How does a binder grip a surface made largely of loops, where acidic side chains, small hydroxyl groups and exposed backbone lie beside nonpolar patches? Polar groups need partners to replace the water they lose, while nonpolar ones need a close fit. That is the problem this site on a MmcQ/YjbR family DNA-binding protein from Bacteroidota poses for a nanobody.

Target sequence: MDVFYSPYLNFLRQTVEHLPAVTEKLCFETPAFYVNDKLFARIREDGETLVINTEERDKWIEEDPDTFYITDHYLKSKYMLISLSSVKQVTLKELLTRAWKNRAPKKLLKLFEENNE

Starting nanobody: DVQLVESGGGLVQAGGSLRLSCAASGFTVSNYAMYWGRQAPGKGREWVSGIYNIGGSTAYAKSVKGRFTISRDNAKNTLYLQMNNLKPEDTALYYCARPGVGPDRGYYWGQGTQVTVSS

Structure prediction before any mutation:
């Protein structure tokens, strides 16, 4: 079933393919990216909003509340929303890598840092 | 202030070409996904083309693919739509759009420029 479309999906896939042990599966009928069976990013139904794991949510929202935000649904979680139509490409790549690191097992993270340092 | 001002419309015979411009102010065009849309008389708005801030990609509605080309000039902060091999069904008010911001975002739209394609 090839029903989901987003102009950003190819970029997201290309960005995460360089990260070890990433799997893609559907979450709420849209593409989502996991490591160690833990969600680190998913694109929402509108094809323009990314849900991403972050430890620095307040910082990003303070810097650019038009691009980075939450709704009440995410208030008690470690997830943030990104408006893909206004985020800078370099920032998005950095956030995806950090989200993966936040969810990756320590052994995998150590191997990643040794191979990419 | 976000403003979008379209120009370049006019009357053209079928098979002809026009280049539409959208002058933007109050924001930098290259930082946002930008769109062209159109509205024919008595019909709803139709998405025509987009140029994206991520991945450098462009997209087109099936009815215009291969005939229309979206582009932008960052130095002039301007979005373009090159329309070739125009058909009478391309007759419409053409407008550019930028996404709004925040959780309840809509779009900023220009007032549009009229394109009329005669037989």
């Amino acid at each position: 079933m090839d029903v989901f479309y987003s102009p950003y999906l190819n970029f997201l896939r290309q960005t995460v393919e360089h990260l070890p042990a990433v799997t893609e599966k559907l979450c709420f009928e849209t593409p989502a990216f996991y490591v160690n069976d833990k969600l680190f990013a998913r694109i929402r139904e509108d094809g323009e909003t990314l849900v991403i794991n972050t430890e620095e949510r307040d910082k990003w929202i303070e810097e650019d509340p038009d691009t980075f935000y939450i709704t009440d649904h995410y208030l008690k979680s470690k997830y943030m929303l990104i408006s893909l139509s206004s985020v800078k490409q370099v920032t998005l790549k950095e956030l995806l890598t950090r989200a993966w690191k936040n969810r990756a097992p320590k052994k995998l993270l150590k191997l990643f840092e040794e191979n990419n340092e | 202030d976000v403003q979008l001002v379209e120009s370049g419309g006019g009357l053209v015979q079928a098979g002809g070409s026009l280049r539409l411009s959208c002058a933007a102010s109050g924001f930098t065009v290259s930082n946002y996904a930008m769109y062209w849309g159109r509205q024919a008389p008595g019909k709803g708005r139709e998405w025509v083309s987009g140029i994206y801030n991520i991945g450098g990609s462009t997209a087109y509605a099936k009815s215009v693919k291969g005939r229309f080309t979206i582009s932008r000039d960052n130095a002039k902060n301007t979005l373009y739509l090159q329309m070739n091999n125009l058909k009478p069904e391309d007759t419409a008010l053409y407008y550019c759009a930028r996404p709004g911001v925040g959780p309840d975002r809509g779009y900023y739209w220009g007032q549009g420029t009229q394109v009329t394609v005669s037989s």

All structures and outcomes here come from computation, not from experiment. Residues are numbered sequentially along each chain, without an antibody numbering scheme. Every change is in the binder, and each variant is built on and compared with the running best, initially the starting nanobody.

What happens with V101T and D104N in CDR3? V101 rests against the target's D66, while D104 has no lasting contact with the target.

Result: The variant comes out ahead in the prediction and becomes the running best. T101 hydrogen-bonds to the backbone of target D66 and lies against S83 and S86. Binder G102 gains a backbone hydrogen bond to target S83, while binder R105 loses its bond there and P99 eases away from target S85. Threonine adds a hydroxyl to a valine-like shape, which plausibly suits these polar loops, but its effect cannot be separated from that of D104N.

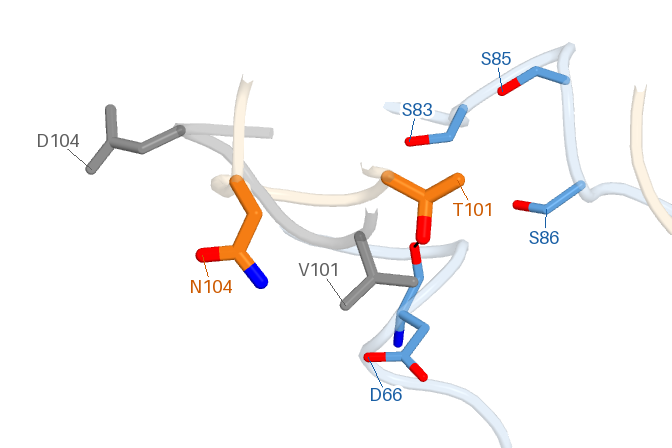
V101T and D104N with target D66, S83, S85 and S86, showing old side chains in gray, new ones in orange and target residues in blue. Dashes in these pictures mark polar contacts in a single prediction; some don't hold up in repeat predictions, and the text doesn't count them.

Binder P103, also in CDR3, leans on the target's Y69. How does P103S fare?

Result: Predicted binding is essentially unchanged, and the running best keeps proline. Serine only grazes Y69, suggesting that proline's contact and rigidity are either modest assets or offset by something else.

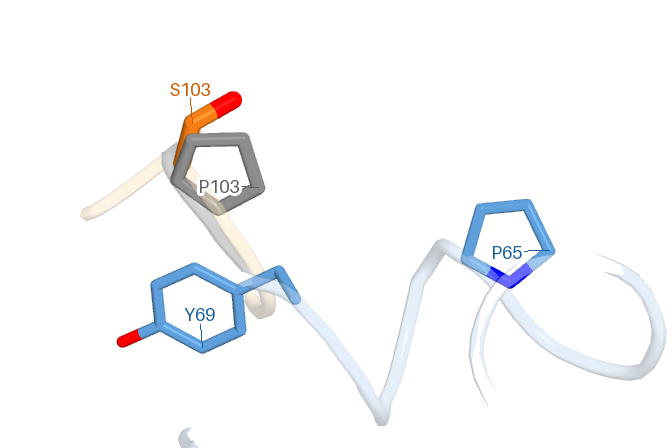
P103S beside target P65 and Y69.

What follows from combining I54W, P99S and G102L? I54, in CDR2, nestles among target Y8, F11, V87 and Q89. In CDR3, P99 brushes target S85, and the backbone of G102 hydrogen-bonds to target D66 and S83.

Result: The combination is computed to be strongly unfavorable and is dropped. No reliable bound arrangement emerges, so new contacts cannot be read. Tryptophan may overfill the space around I54, or leucine may distort the closely fitted glycine backbone, but no single change can be blamed.

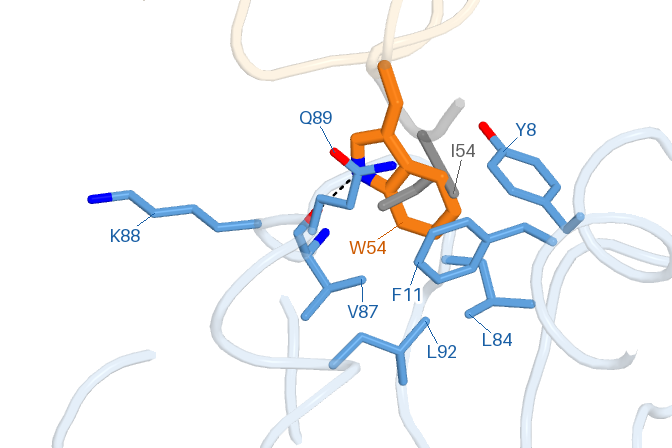
I54W among target Y8, F11, V87, Q89 and L92.

In CDR2, Y52 lies against P7 and Y8 on a target helix. What does Y52V do?

Result: Predicted binding is reduced, so tyrosine stays. Valine still touches both residues, and binder R105 gains a salt bridge with target E48. The contacts alone do not explain the decline, though a small branched side chain probably covers the helix less fully than a ring.

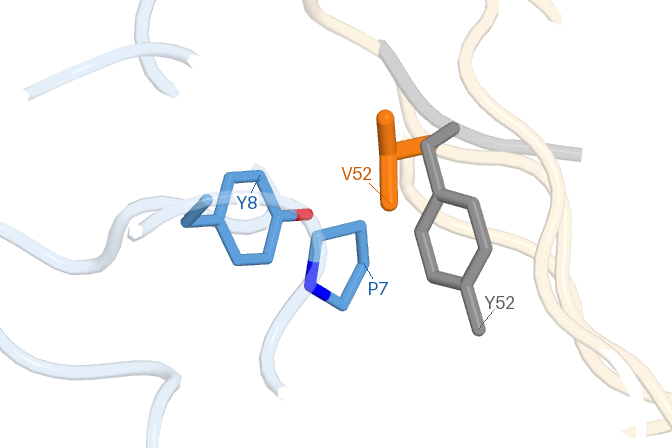
Y52V next to target P7 and Y8.

What is the effect of P103R, which replaces the proline resting on target Y69?

Result: This change is predicted to strengthen binding and enters the running best. R103 keeps the Y69 contact and adds a hydrogen bond to the backbone of target I70. Its long stem can apparently lie along the ring while still reaching a polar partner.

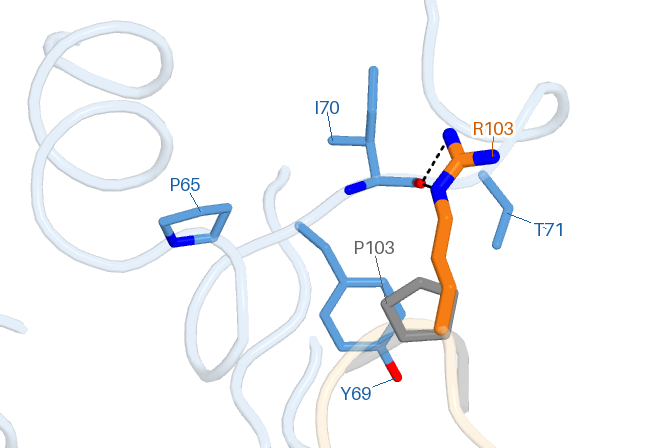
P103R with target P65, Y69, I70 and T71.

How do Y32S, N53W and I54Q fare together? Y32, in CDR1, touches target S86. N53, in CDR2, sits against target S85 and hydrogen-bonds to Y8 and the backbone of L84, S85 and V87. I54 contacts target Y8, F11, V87 and Q89.

Result: The variant falls far behind in the prediction and is set aside, with no dependable placement on the target. It puts a bulky ring in a polar niche and a polar amide on a largely nonpolar patch, and it removes a CDR1 ring. Any of these could contribute.

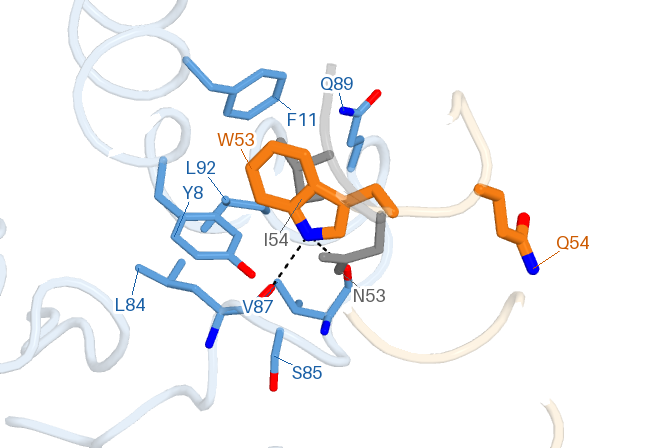
N53W and I54Q with target Y8, F11, L84, S85, V87 and Q89.

What about N31T paired with N53W? N31, in CDR1, only skims target S85, S86 and K88, while N53 bonds to target Y8 and the backbone of L84, S85 and V87.

Result: Predicted binding is greatly reduced, and the running best stands. Again the complex cannot be modelled with confidence. N53W is the likelier cause, since tryptophan cannot reproduce asparagine's compact hydrogen bonding, although it is not tested alone.

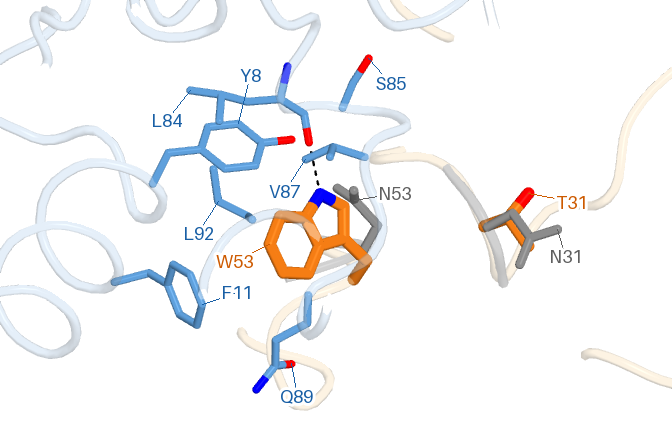
N53W and N31T with target Y8, L84, S85 and V87.

What comes of N31S, G56D and G106N? N31 lightly touches target S85, S86 and K88, and neither G56 in CDR2 nor G106 in CDR3 has a steady target partner.

Result: The set is computed to be favorable, and all three changes are carried forward. S31 just brushes target S85 and S86, and D56 and N106 make no persistent contact. Elsewhere, binder Y32 gains a hydrogen bond to target D66 and binder P99 settles against target E48 and S85, while T101 loses its contact with target S86. The benefit may come indirectly through loop shape, with no one change identifiable as its source.

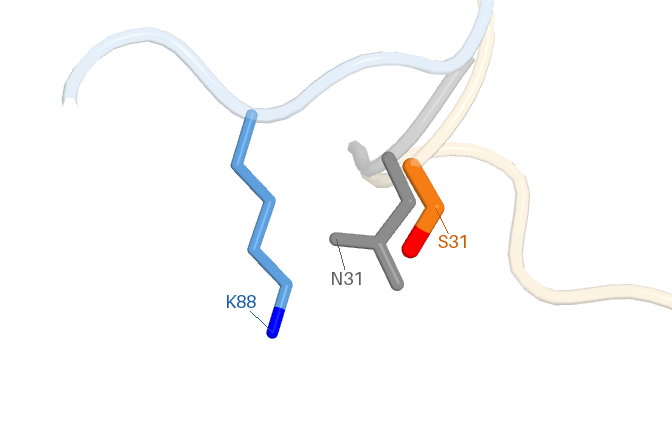
N31S near target K88.

Binder S57, in CDR2, hardly reaches target P7, while R103 lies on target Y69 and bonds to the I70 backbone. What do S57M and R103L do?

Result: Predicted binding is improved, making this the running best. M57 fits against target P7 and F11, and L103 keeps the Y69 contact without the hydrogen bond. Methionine's flexible, nonpolar chain seems well matched to the helix surface, though the two changes are not assessed separately.

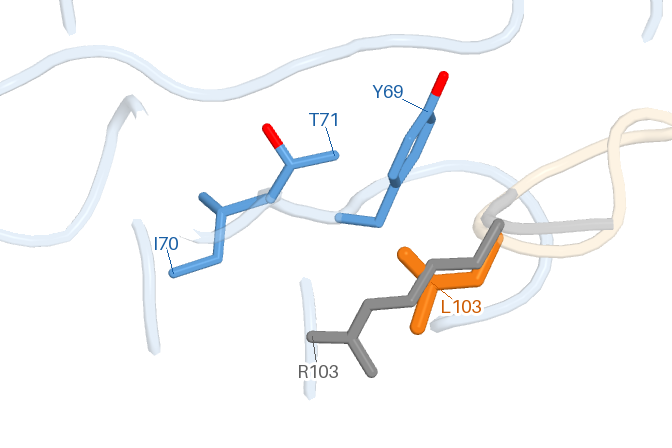
R103L beside target Y69, I70 and T71.

Binder N53 now touches target S85 and hydrogen-bonds to Y8 and the backbone of L84 and V87. How does N53T compare?

Result: It comes out behind in the prediction and is not kept. T53 retains only the bond to V87, and a contact between binder framework residue W47 and target M1 disappears. A short hydroxyl side chain probably cannot span the partners that asparagine's amide reaches as both donor and acceptor.

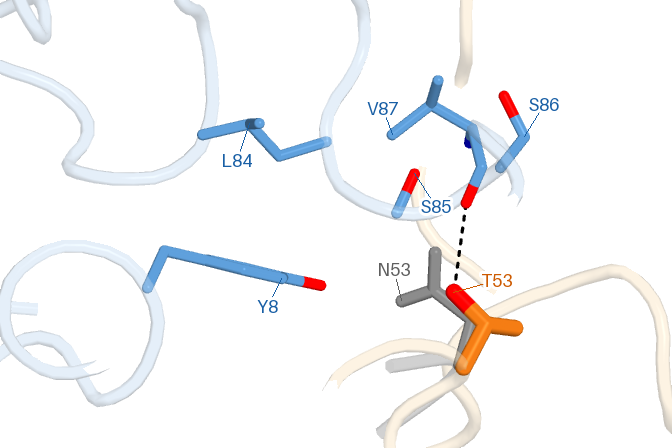
N53T with target Y8, L84, S85, S86 and V87.

Where does L103I leave the design, given that leucine rests on target Y69?

Result: The prediction is about level, and leucine remains. Isoleucine also contacts Y69, although binder T101 loses its hydrogen bond to the backbone of target D66. This position appears to accept several shapes.

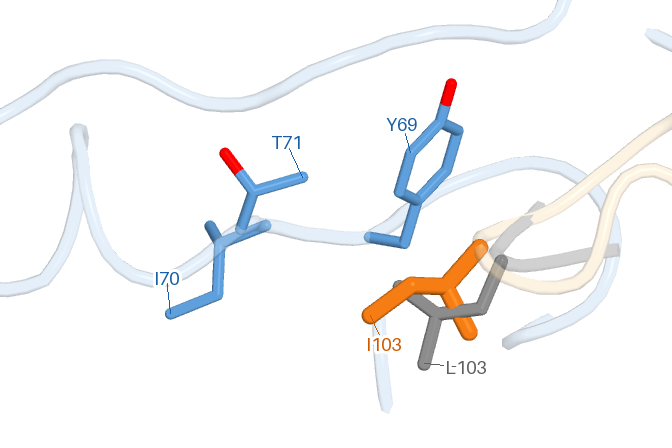
L103I beside target Y69, I70 and T71.

In CDR3, Y107 hydrogen-bonds to the target's E48. What is expected of Y107H?

Result: The change is predicted to weaken binding, so Y107 is retained. Histidine finds no stable contact, probably because it is too short to reach the carboxylate. Also lost are the contacts of binder W47 with target M1 and binder M57 with target F11, along with the hydrogen bond from R105 to target T49.

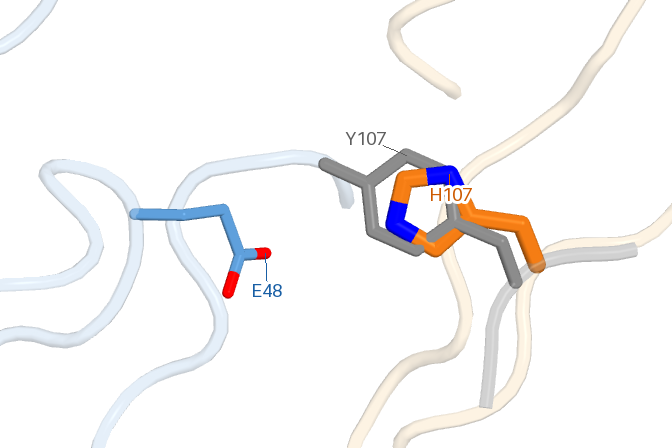
Y107H near target E48.

What happens when Y52R replaces the ring lying against target P7 and Y8?

Result: Predicted binding drops sharply, and the variant is discarded. It has no trustworthy bound structure. Considered alongside Y52V, this suggests that the patch prefers a broad, uncharged face and tolerates a smaller nonpolar group better than a long, charged one.

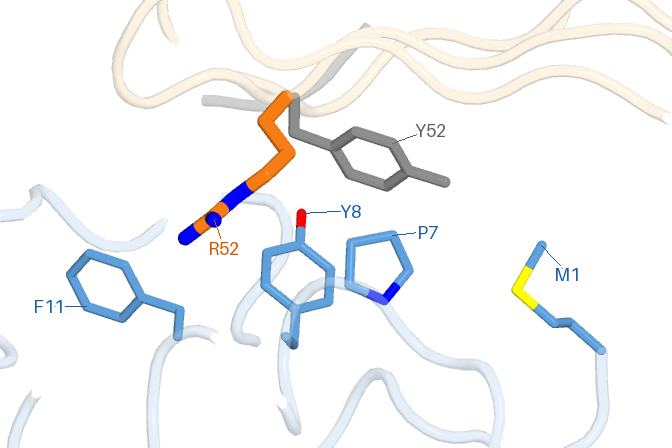
Y52R laid onto the earlier design's pose, with target M1, P7, Y8 and F11.

Binder P99 sits against target E48 and S85. How does P99Y turn out?

Result: It is computed to be unfavorable, and proline stays. Despite its size, tyrosine makes only glancing contact with those residues, and binder M57 loses target F11. Proline's compact ring may fit the space or hold CDR3 in a useful shape.

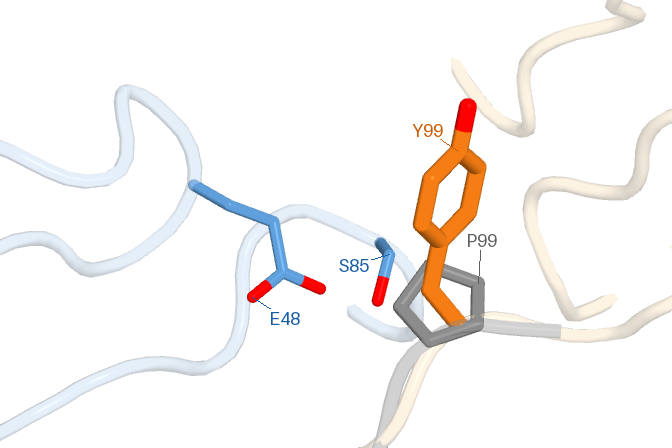
P99Y with target E48 and S85.

What does N53L do in place of the amide that touches target S85 and bonds to Y8, L84 and V87?

Result: The variant trails the running best in the prediction and is not adopted. L53 rests on target S86 with none of those hydrogen bonds, and binder W47 and M57 lose target M1 and F11, respectively. Leucine roughly resembles asparagine in shape, so polar chemistry appears to matter here as well as size.

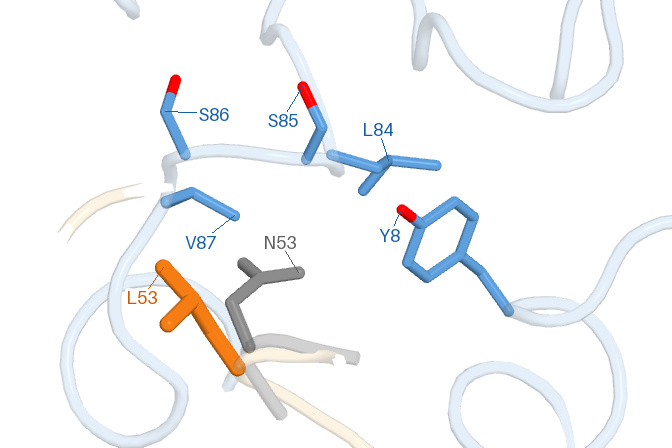
N53L with target Y8, L84, S85, S86 and V87.

How do Y35R and R105K perform together? Y35, in CDR1, touches and hydrogen-bonds to target E48. R105, in CDR3, forms a salt bridge with target D46 and a hydrogen bond to T49.

Result: The pair is predicted to weaken binding greatly and is left out. R35 forms a salt bridge with E48, while K105 bonds to target T49 and Y69 but lacks the bridge to D46. Binder W47 loses target M1, and M57 loses target P7 and F11. The new charge pair apparently cannot offset these losses, though each change's share is unknown.

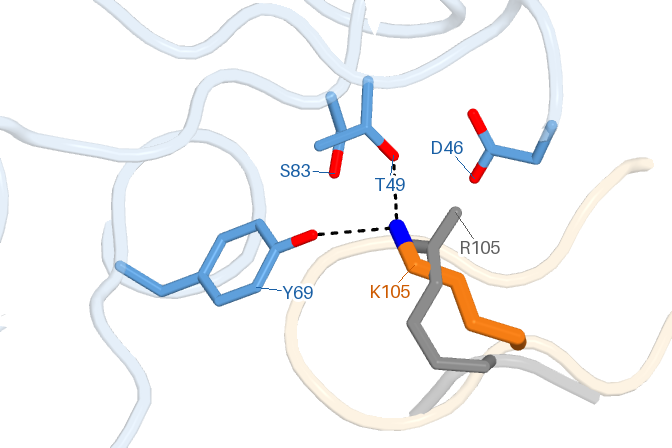
R105K with target D46, T49, Y69 and S83.

The best design overall is the one reached with S57M and R103L, and it comes out far ahead of the start in the prediction. Relative to the start, it carries N31S, G56D, S57M, V101T, P103L, D104N and G106N.

Final nanobody: DVQLVESGGGLVQAGGSLRLSCAASGFTVSSYAMYWGRQAPGKGREWVSGIYNIGDMTAYAKSVKGRFTISRDNAKNTLYLQMNNLKPEDTALYYCARPGTGLNRNYYWGQGTQVTVSS

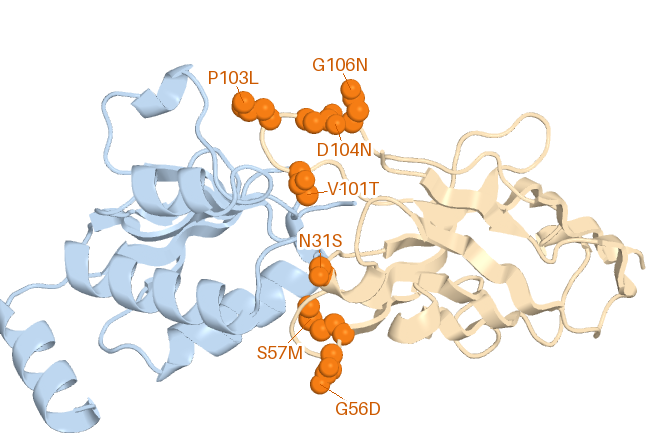
The whole final complex, with the target pale blue, the binder pale orange and side chains that differ from the start as orange spheres.

Against the target's helical patch around P7, Y8 and F11, the predictions favor aromatic or nonpolar binder side chains: Y52, with I54 and M57 supported less directly by combined changes. Beside them they favor N53, whose small amide links target Y8 to the backbone of L84 and V87. The backbones of binder A33, G55 and G102 add hydrogen bonds to target S85, Q89 and D66, respectively.

At the acidic loops, the predictions favor hydrogen-bond donors with suitable reach: binder Y35 and Y107 for target E48, Y32 and T101 for target D66, and R105 for target D46 and T49. A compact proline suits binder position 99, while position 103 accepts arginine, leucine or isoleucine against target Y69. The computed outcomes argue against replacing the amide at 53, removing the ring at 52, shortening 107 or enlarging 99. They also counsel caution over added bulk at 54 and 102, and over trading the Y35 and R105 contacts for a different salt bridge.